Client: My target is the transcriptional activator LysR from Pseudomonadota: MKLRHLEIFYAVMTCGSLSRAAEALNISQPAASKALKSAEMRLGFTLFQRVRGKLLPTSEAITLFEKAQSIYQDLDNLRLLADNLARDPRAKITLGWSAKPGG

The starting design is an antibody Fv: VH: EVQLVQSGAEVKKPGESLKISCKGSGYSFNGIEIGWVRQMPGKGLEWMGMIFPFISKTYYSEKFKVQVTISADKSISTAYLQWSSLKASDTAMYYCARPGDSYTIYLGYWGQGTLVTVSS VL: DIVMTQTPLSLSVTPGQPASISCRSSQSLENSDGNTVLHWYLQKPGQSPQLLIYEVSNRASGVPDRFSGSGSGTDFTLKISRVEAEDVGVYYCMQTLTLTSTFGQGTKVEIK

The predicted pose of the binder on its target:
């Protein structure tokens, strides 16, 4: 799955519609639809299906989206850890900077 | 639980700059868009724009496109609404909001609001 | 921008009586996915707005069944079968057909 395909898929899932996602990515709706179909062909399963005339995500799409969200959450957690390590009073003391005597 | 916590009320003079914040918790901030809504005193709700942190893109209603800047700091899960030069007409309550948990629910979670008062 | 027009702008209701609020859009709110993206919010006095109804007729979690939504195309209605004291506030319709979302002017509901 190309990065472009993941971006389009994710935008559709967060925006709640194909047309809003296309607008967010600054592409035409037909281009977004074509790219989404191309992503499905490369994956080997459908991401969206018509149910009673409404375009809705498949169970595979929901699973894929939850995993993608978990990756974003892990990236955020890593960033927070790095920030906490930079603010550690013991790190400042180790570098010859006294942050807090008792700590 | 999902929470959007906004910065406190502001009292400013015309011409001053201001940056108000909305901190998201209980979800992956980087993975969900967040929008801003203005409510002028005694008036209705106006959608101002949104930011998609995961693609680093912002979108504005045409009315607000040149009046404000929407940004985010992903490292502290915080979105911002910013003015370079405030006007008295910027006096309003400002809300941040994000989509709900269902695929089609829009503006399902709201911050508590930030009152901005701009007066001489 | 899609213009959303609410009527009435103010409504005074005897407790236990029905109330009806109309919302009209400047264009059809049916998107290419087959969804009609018209939503209703309530802002109680001193509170942030809260979602009542999404996609015309779906009640949000915790919303009493005395609230119902209907409509299609450009014409939509929110009904409260029996207005209660806790229902006071300002009701807004909103569209999400495009990224530029727009609200109606609001309808203030009061108890008389």
């Amino acid at each position: 799955m190309k990065l472009r395909h993941l971006e389009i898929f994710y935008a559709v899932m967060t925006c709640g519609s194909l047309s809003r996602a296309a607008e967010a990515l600054n592409i035409s709706q037909p281009a977004a639809s074509k790219a989404l179909k191309s992503a499905e062909m490369r994956l080997g399963f459908t991401l969206f299906q018509r149910v009673r005339g409404k375009l809705l995500p498949t169970s595979e799409a929901i699973t894929l989206f939850e995993k993608a969200q978990s990756i974003y959450q892990d990236l955020d957690n890593l960033r927070l850890l790095a920030d906490n390590l930079a603010r550690d009073p013991r790190a400042k003391i180790t570098l010859g900077w006294s942050a807090k005597p008792g700590g | 639980e999902v929470q959007l916590v906004q910065s406190g009320a502001e009292v400013k003079k015309p011409g001053e700059s201001l940056k108000i914040s909305c901190k998201g918790s209980g979800y992956s901030f980087n993975g969900i868009e967040i929008g801003w809504v203005r409510q002028m005193p005694g008036k209705g709700l106006e959608w101002m724009g949104m930011i998609f942190p995961f693609i680093s893109k912002t979108y504005y209603s045409e009315k607000f496109k040149v009046q404000v800047t929407i940004s985010a700091d992903k490292s502290i899960s915080t979105a911002y609404l910013q003015w370079s030069s405030l006007k008295a007409s910027d006096t309003a309550m400002y809300y941040c909001a994000r989509p709900g948990d269902s695929y089609t629910i829009y503006l399902g979670y709201w911050g508590q609001g930030t009152l901005v008062t701009v007066s001489s | 921008d899609i213009v959303m027009t609410q009527t009435p702008l103010s409504l005074s209701v005897t407790p236990g009586q029905p109330a009806s609020i109309s919302c009209r859009s400047s264009q059809s709110l049916e998107n290419s996915d087959g969804n009609t993206v018209l939503h209703w919010y309530l802002q109680k006095p001193g509170q942030s707005p809260q979602l009542l109804i999404y996609e015309v007729s779906n009640r949000a979690s915790g919303v009493p069944d005395r609230f119902s939504g209907s409509g299609s195309g450009t014409d939509f209605t929110l009904k409260i079968s029996r207005v209660e004291a806790e229902d006071v506030g300002v009701y807004y319709c909103m569209q999400t057909l495009t990224l530029t979302s727009t609200f109606g002017q609001g309808t203030k509901v009061e108890i008389k």

How does it sit?

Consultant: Heavy Y103 lies against target V12, M13, G16, F48 and P57, while heavy F54 meets target Y10 and Y72. Light D33 hydrogen-bonds where a target helix meets the strands, and light L99 rests on target R20, E23 and A24. Numbering is sequential along each chain. All structures and edit outcomes here are computed predictions, not measurements.

Client: What about heavy M50D/F54V? The methionine grazes target R20, and the phenylalanine touches those two tyrosines.

Consultant: That candidate ranks far lower than the start, with no reliable placement on the target. Lost aromatic packing or a poorly accommodated charge could be responsible, but the two edits can't be separated.

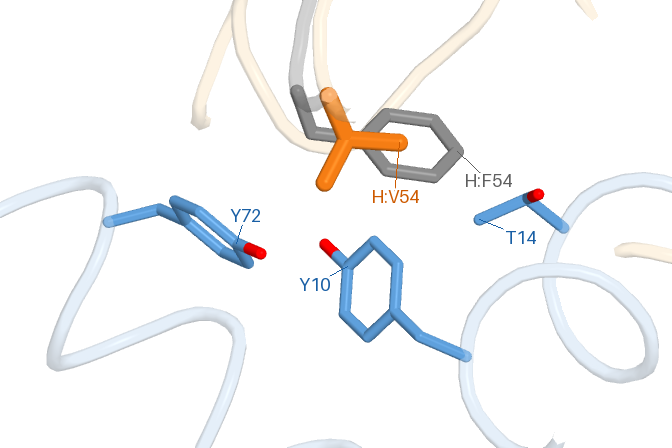
Heavy F54V overlaid on the starting pose near target Y10, T14 and Y72, with the old side chain gray, the new one orange and target residues blue. Each close-up shows one of several predicted models, with close polar atoms joined by dashes; a bond that most other predictions lack is treated as absent in the text.

Client: And light D33Q? This CDR-L1 aspartate touches target S17 and L55 and hydrogen-bonds to the L18 backbone, while its own backbone bonds to target R50 and L55.

Consultant: It is predicted to impair binding severely, and no dependable pose emerges. Glutamine is longer and neutral, so it probably can't replace a short carboxylate reaching the target's backbone.

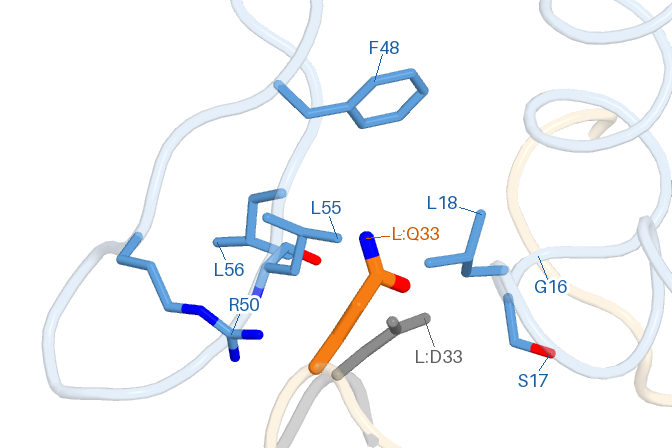
Light D33Q overlaid on the starting pose near target S17, L18, R50 and L55.

Client: How does light D33K fare among those same contacts?

Consultant: It also underperforms badly in silico, leaving the pose uncertain. Lysine reverses the charge near target R50, and its side chain can't accept a hydrogen bond, both likely drawbacks here.

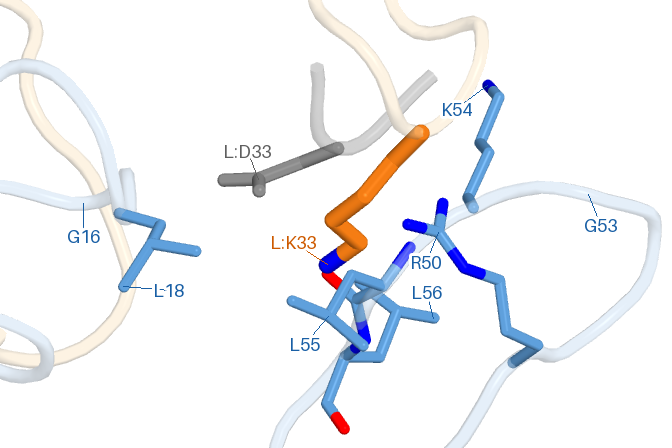
Light D33K overlaid on the starting pose near target L18, R50 and L55.

Client: What about heavy I105T, in CDR-H3? The isoleucine has no consistent target contact.

Consultant: This edit is expected to enhance affinity greatly, so the candidate becomes the parent sequence, the basis for further edits and comparisons. The threonine settles against target G16 and R20. Heavy E33 gains a salt bridge with target R20, heavy S102 reaches target F65, and heavy Y103 forms a backbone hydrogen bond with target M13. Heavy G31, E33 and F52 give up a bond or packing with target Y10, T14 and A24, respectively. A smaller, polar residue may let the loop seat more closely.

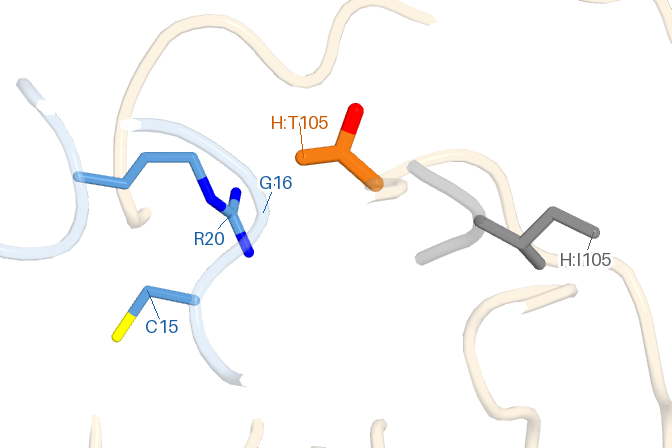
Heavy I105T beside target C15, G16 and R20.

Client: And heavy Y59K/light L99K? The tyrosine hydrogen-bonds to the target's A24 backbone, and the leucine covers target R20, E23 and A24.

Consultant: The pair ranks far lower than the parent sequence and has no convincing pose. Added positive charge near target R20 may be unfavorable, though either edit could dominate.

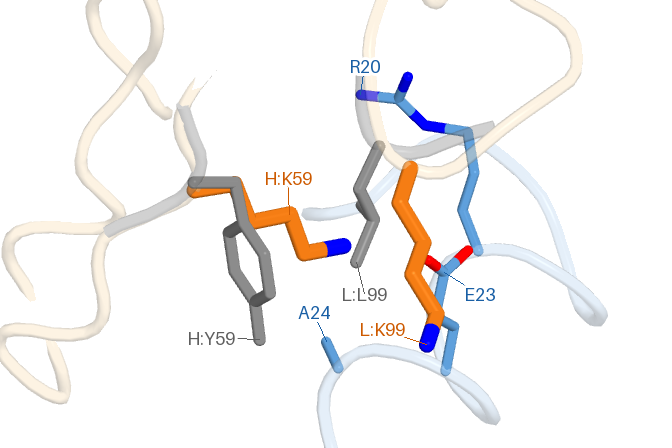
Heavy Y59K/light L99K overlaid on the parent's pose near target R20, E23 and A24.

Client: Light T96 only brushes target R20. What does light T96Y do?

Consultant: Predicted binding is essentially unchanged, so threonine stays. The tyrosine lies against target R20 and hydrogen-bonds to it, and heavy F52 regains target A24. Extra contacts evidently need not raise a design's rank.

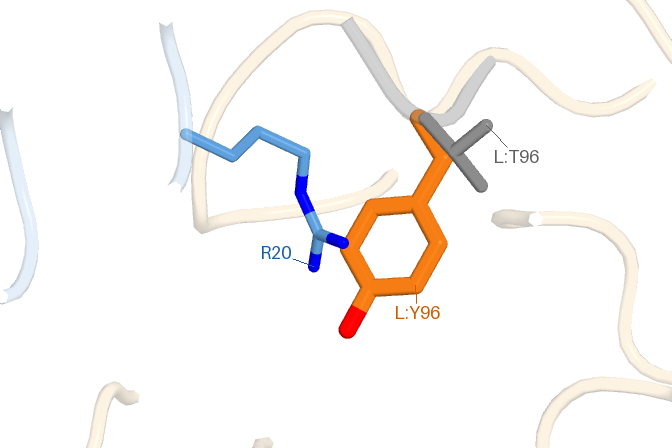
Light T96Y beside target R20.

Client: What about heavy G31L? The glycine lightly touches target Y10, T14, F65 and Q69.

Consultant: It is expected to reduce affinity sharply. The leucine contacts target F65, A68 and Q69, but framework residue heavy K74 loses its packing with target D76. The added bulk may shift CDR-H1, or the loop may need glycine's flexibility.

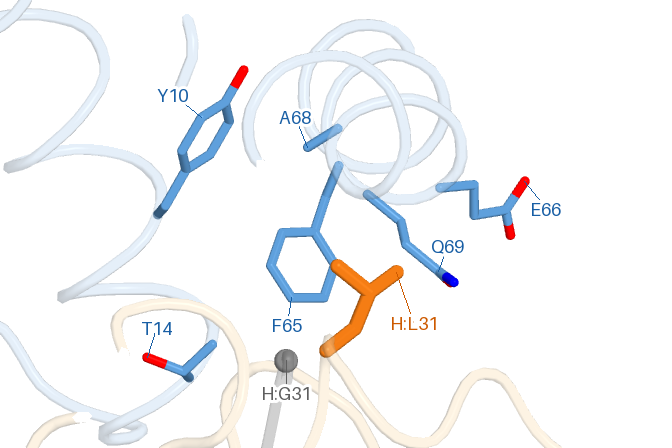
Heavy G31L among target Y10, T14, F65, A68 and Q69.

Client: And heavy F54W/K57H? The phenylalanine meets target Y10 and Y72, and the lysine hydrogen-bonds to the target's A24 backbone.

Consultant: In silico, this candidate underperforms by a wide margin and can't be placed reliably. Tryptophan may be too large, or histidine too short to keep the bond. Neither edit is isolated.

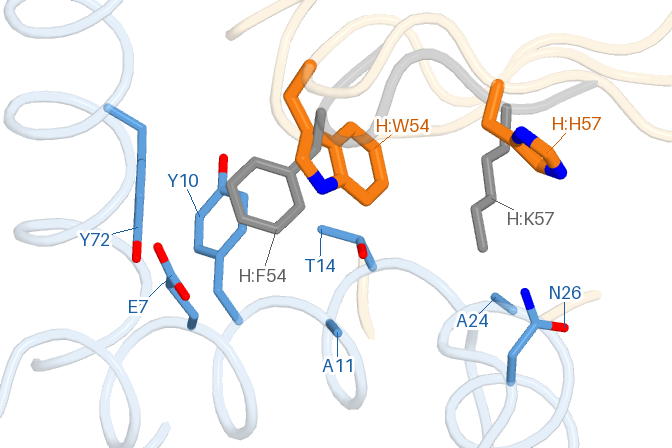
Heavy F54W/K57H overlaid on the parent's pose near target Y10, A24 and Y72.

Client: Heavy S102 rests against target F65. How about heavy S102Y?

Consultant: It ranks about level with the parent sequence and isn't kept. The ring retains target F65 and adds M13, so there seems to be room for bulk but little reward.

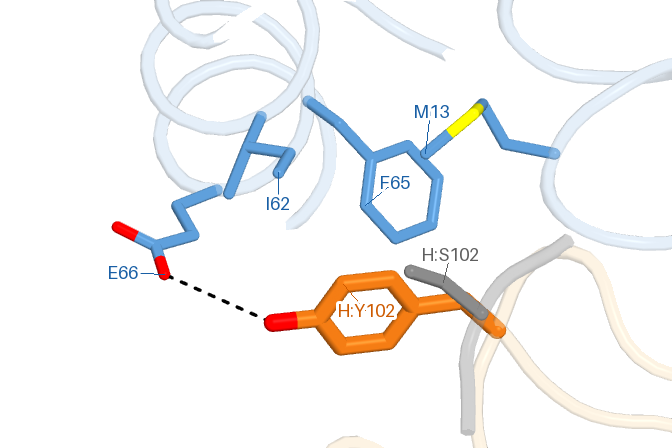
Heavy S102Y beside target M13, I62, F65 and E66.

Client: What of heavy N30E? The asparagine skims target Y10, Y72 and D76.

Consultant: That is predicted to impair binding substantially. Glutamate makes only glancing contact with target Q69 and Q73. Repulsion from target D76 is possible, but such faint contacts don't explain the size of the drop.

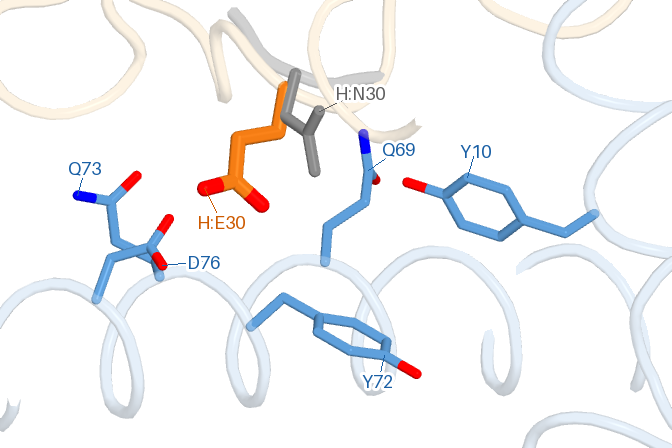
Heavy N30E near target Y10, Q69, Y72, Q73 and D76.

Client: And heavy F52Y/light D33R? The phenylalanine touches target C15, and the aspartate still bonds to target L18, R50 and L55.

Consultant: This pair ranks far lower, without a trustworthy pose. Given the other replacements of light D33, arginine is the likelier cause, although the tyrosine may contribute.

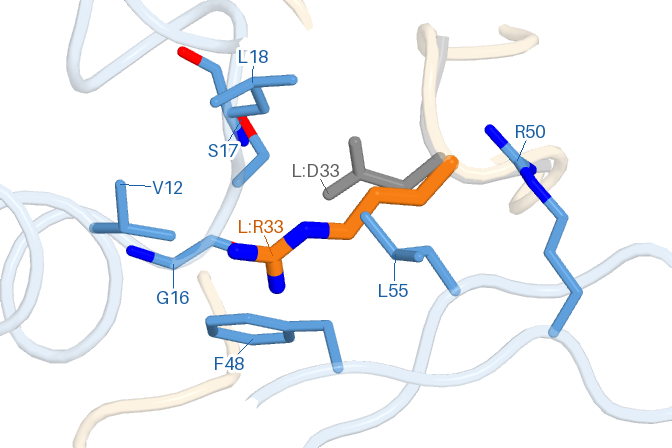
Light D33R overlaid on the parent's pose near target S17, L18, R50 and L55.

Client: What about heavy T58S/light T100I? Neither threonine is in steady contact with the target.

Consultant: Together they outperform the parent sequence in silico, and both are carried forward. Neither new residue engages the target consistently. However, heavy F52 regains target A24, and heavy F54 trades target Y72 for A11. An indirect adjustment of the loops is plausible, but neither edit can be credited alone.

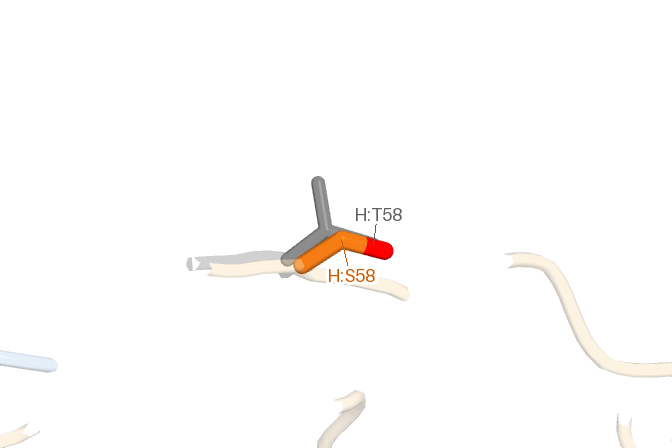
Heavy T58S, with no target residue close enough to be drawn.

Client: How does heavy S102A do, given the serine's contact with target F65?

Consultant: Expected affinity hardly moves, and serine stays. Alanine keeps that contact, suggesting the hydroxyl contributes little.

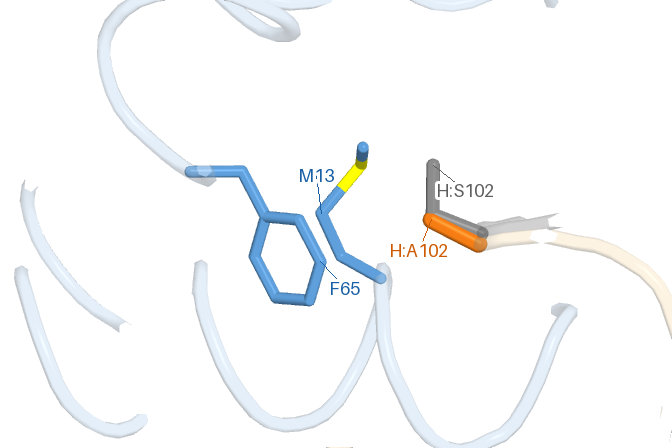
Heavy S102A beside target M13 and F65.

Client: Heavy F52, in CDR-H2, now touches target C15 and A24. What about heavy F52L?

Consultant: It is predicted to improve binding and joins the parent sequence. Leucine keeps only target C15. Light L99 gains a backbone hydrogen bond to target E23, while heavy K57 loses its bond to target A24. A smaller hydrophobic side chain may let neighboring loops fit better against that helix.

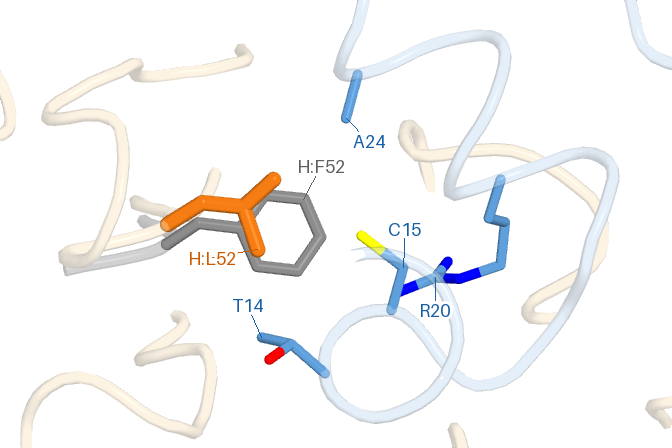
Heavy F52L among target T14, C15, R20 and A24.

Client: And heavy E33D? The glutamate forms a salt bridge with target R20.

Consultant: The candidate ranks about the same, so glutamate remains. Aspartate preserves the bridge, and the heavy G31 backbone regains its hydrogen bond to target Y10. Charge seems to matter more than length here.

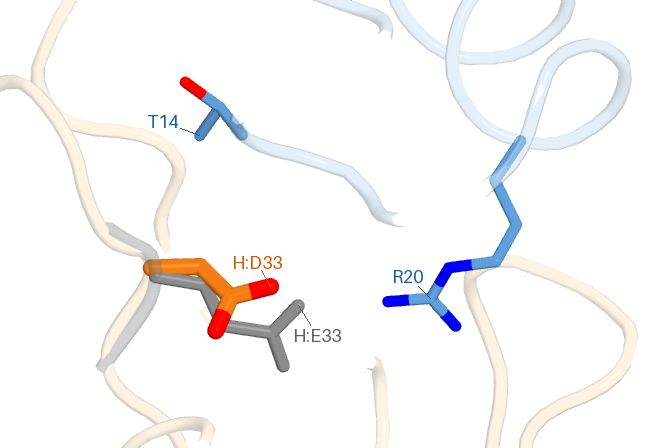
Heavy E33D beside target T14 and R20.

Client: What does heavy S102P do where the serine meets target F65?

Consultant: It makes no appreciable difference to predicted binding and isn't adopted. Proline also touches target F65, and the loop apparently tolerates its restricted backbone.

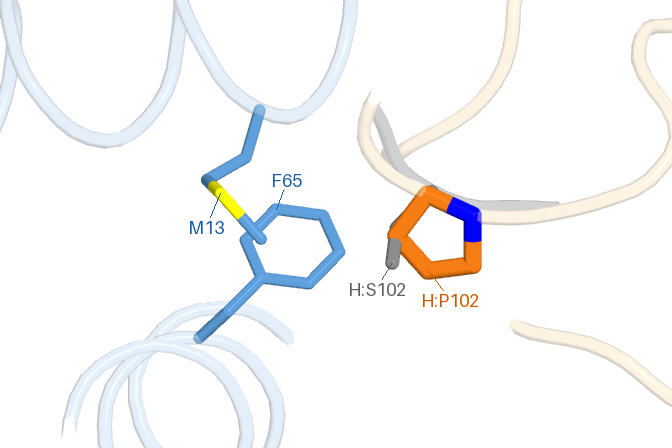
Heavy S102P beside target M13 and F65.

Client: And heavy S102R, at that same contact?

Consultant: It roughly ties with the parent sequence in silico, so serine is retained. Arginine stretches along target M13, I62 and F65. As with the other residues tried here, the side chain's identity appears to matter little.

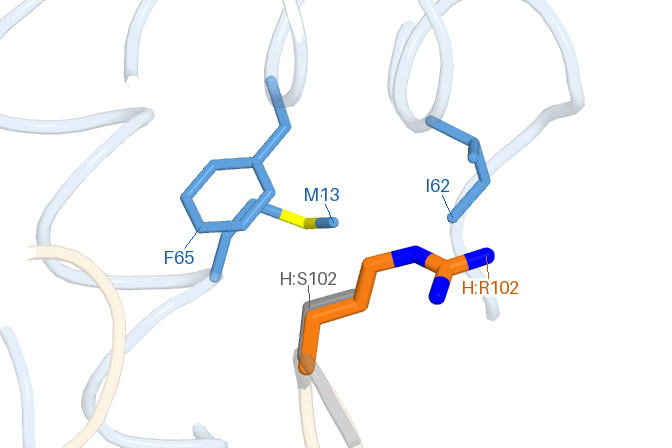
Heavy S102R beside target M13, I62 and F65.

Client: Which design ranks highest overall?

Consultant: It ranks far higher than the start and carries heavy F52L/T58S/I105T with light T100I: VH: EVQLVQSGAEVKKPGESLKISCKGSGYSFNGIEIGWVRQMPGKGLEWMGMILPFISKSYYSEKFKVQVTISADKSISTAYLQWSSLKASDTAMYYCARPGDSYTTYLGYWGQGTLVTVSS VL: DIVMTQTPLSLSVTPGQPASISCRSSQSLENSDGNTVLHWYLQKPGQSPQLLIYEVSNRASGVPDRFSGSGSGTDFTLKISRVEAEDVGVYYCMQTLTLISTFGQGTKVEIK

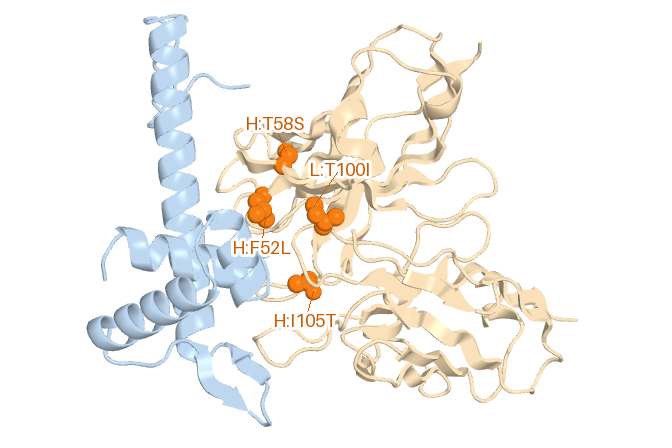
The whole final complex, with the target pale blue, the binder pale orange and side chains that differ from the start as orange spheres.

Client: So what does this target want from a binder?

Consultant: The predictions favor an interface built around target R20, with an acid of either length at heavy 33, a small polar threonine at heavy 105, and light L99 alongside. They also favor aspartate at light 33, bonding to the target's L18 backbone. Heavy Y103 covers the largely hydrophobic patch around target V12, M13, F48 and P57, though no edit tests it.

In CDR-H2, they favor leucine at heavy 52 against target C15, and keeping heavy F54 against target Y10, A11 and T14, although its replacements come only in paired edits. Heavy S58 and light I100 are favored together, apparently indirectly. Heavy 102 accepts small, aromatic, rigid or positively charged residues alike.

The predictions argue against longer neutral or positive side chains at light 33, bulk at heavy 31 and glutamate at heavy 30. They also disfavor lysines placed together at heavy 59 and light 99, beside the target helix that carries R20.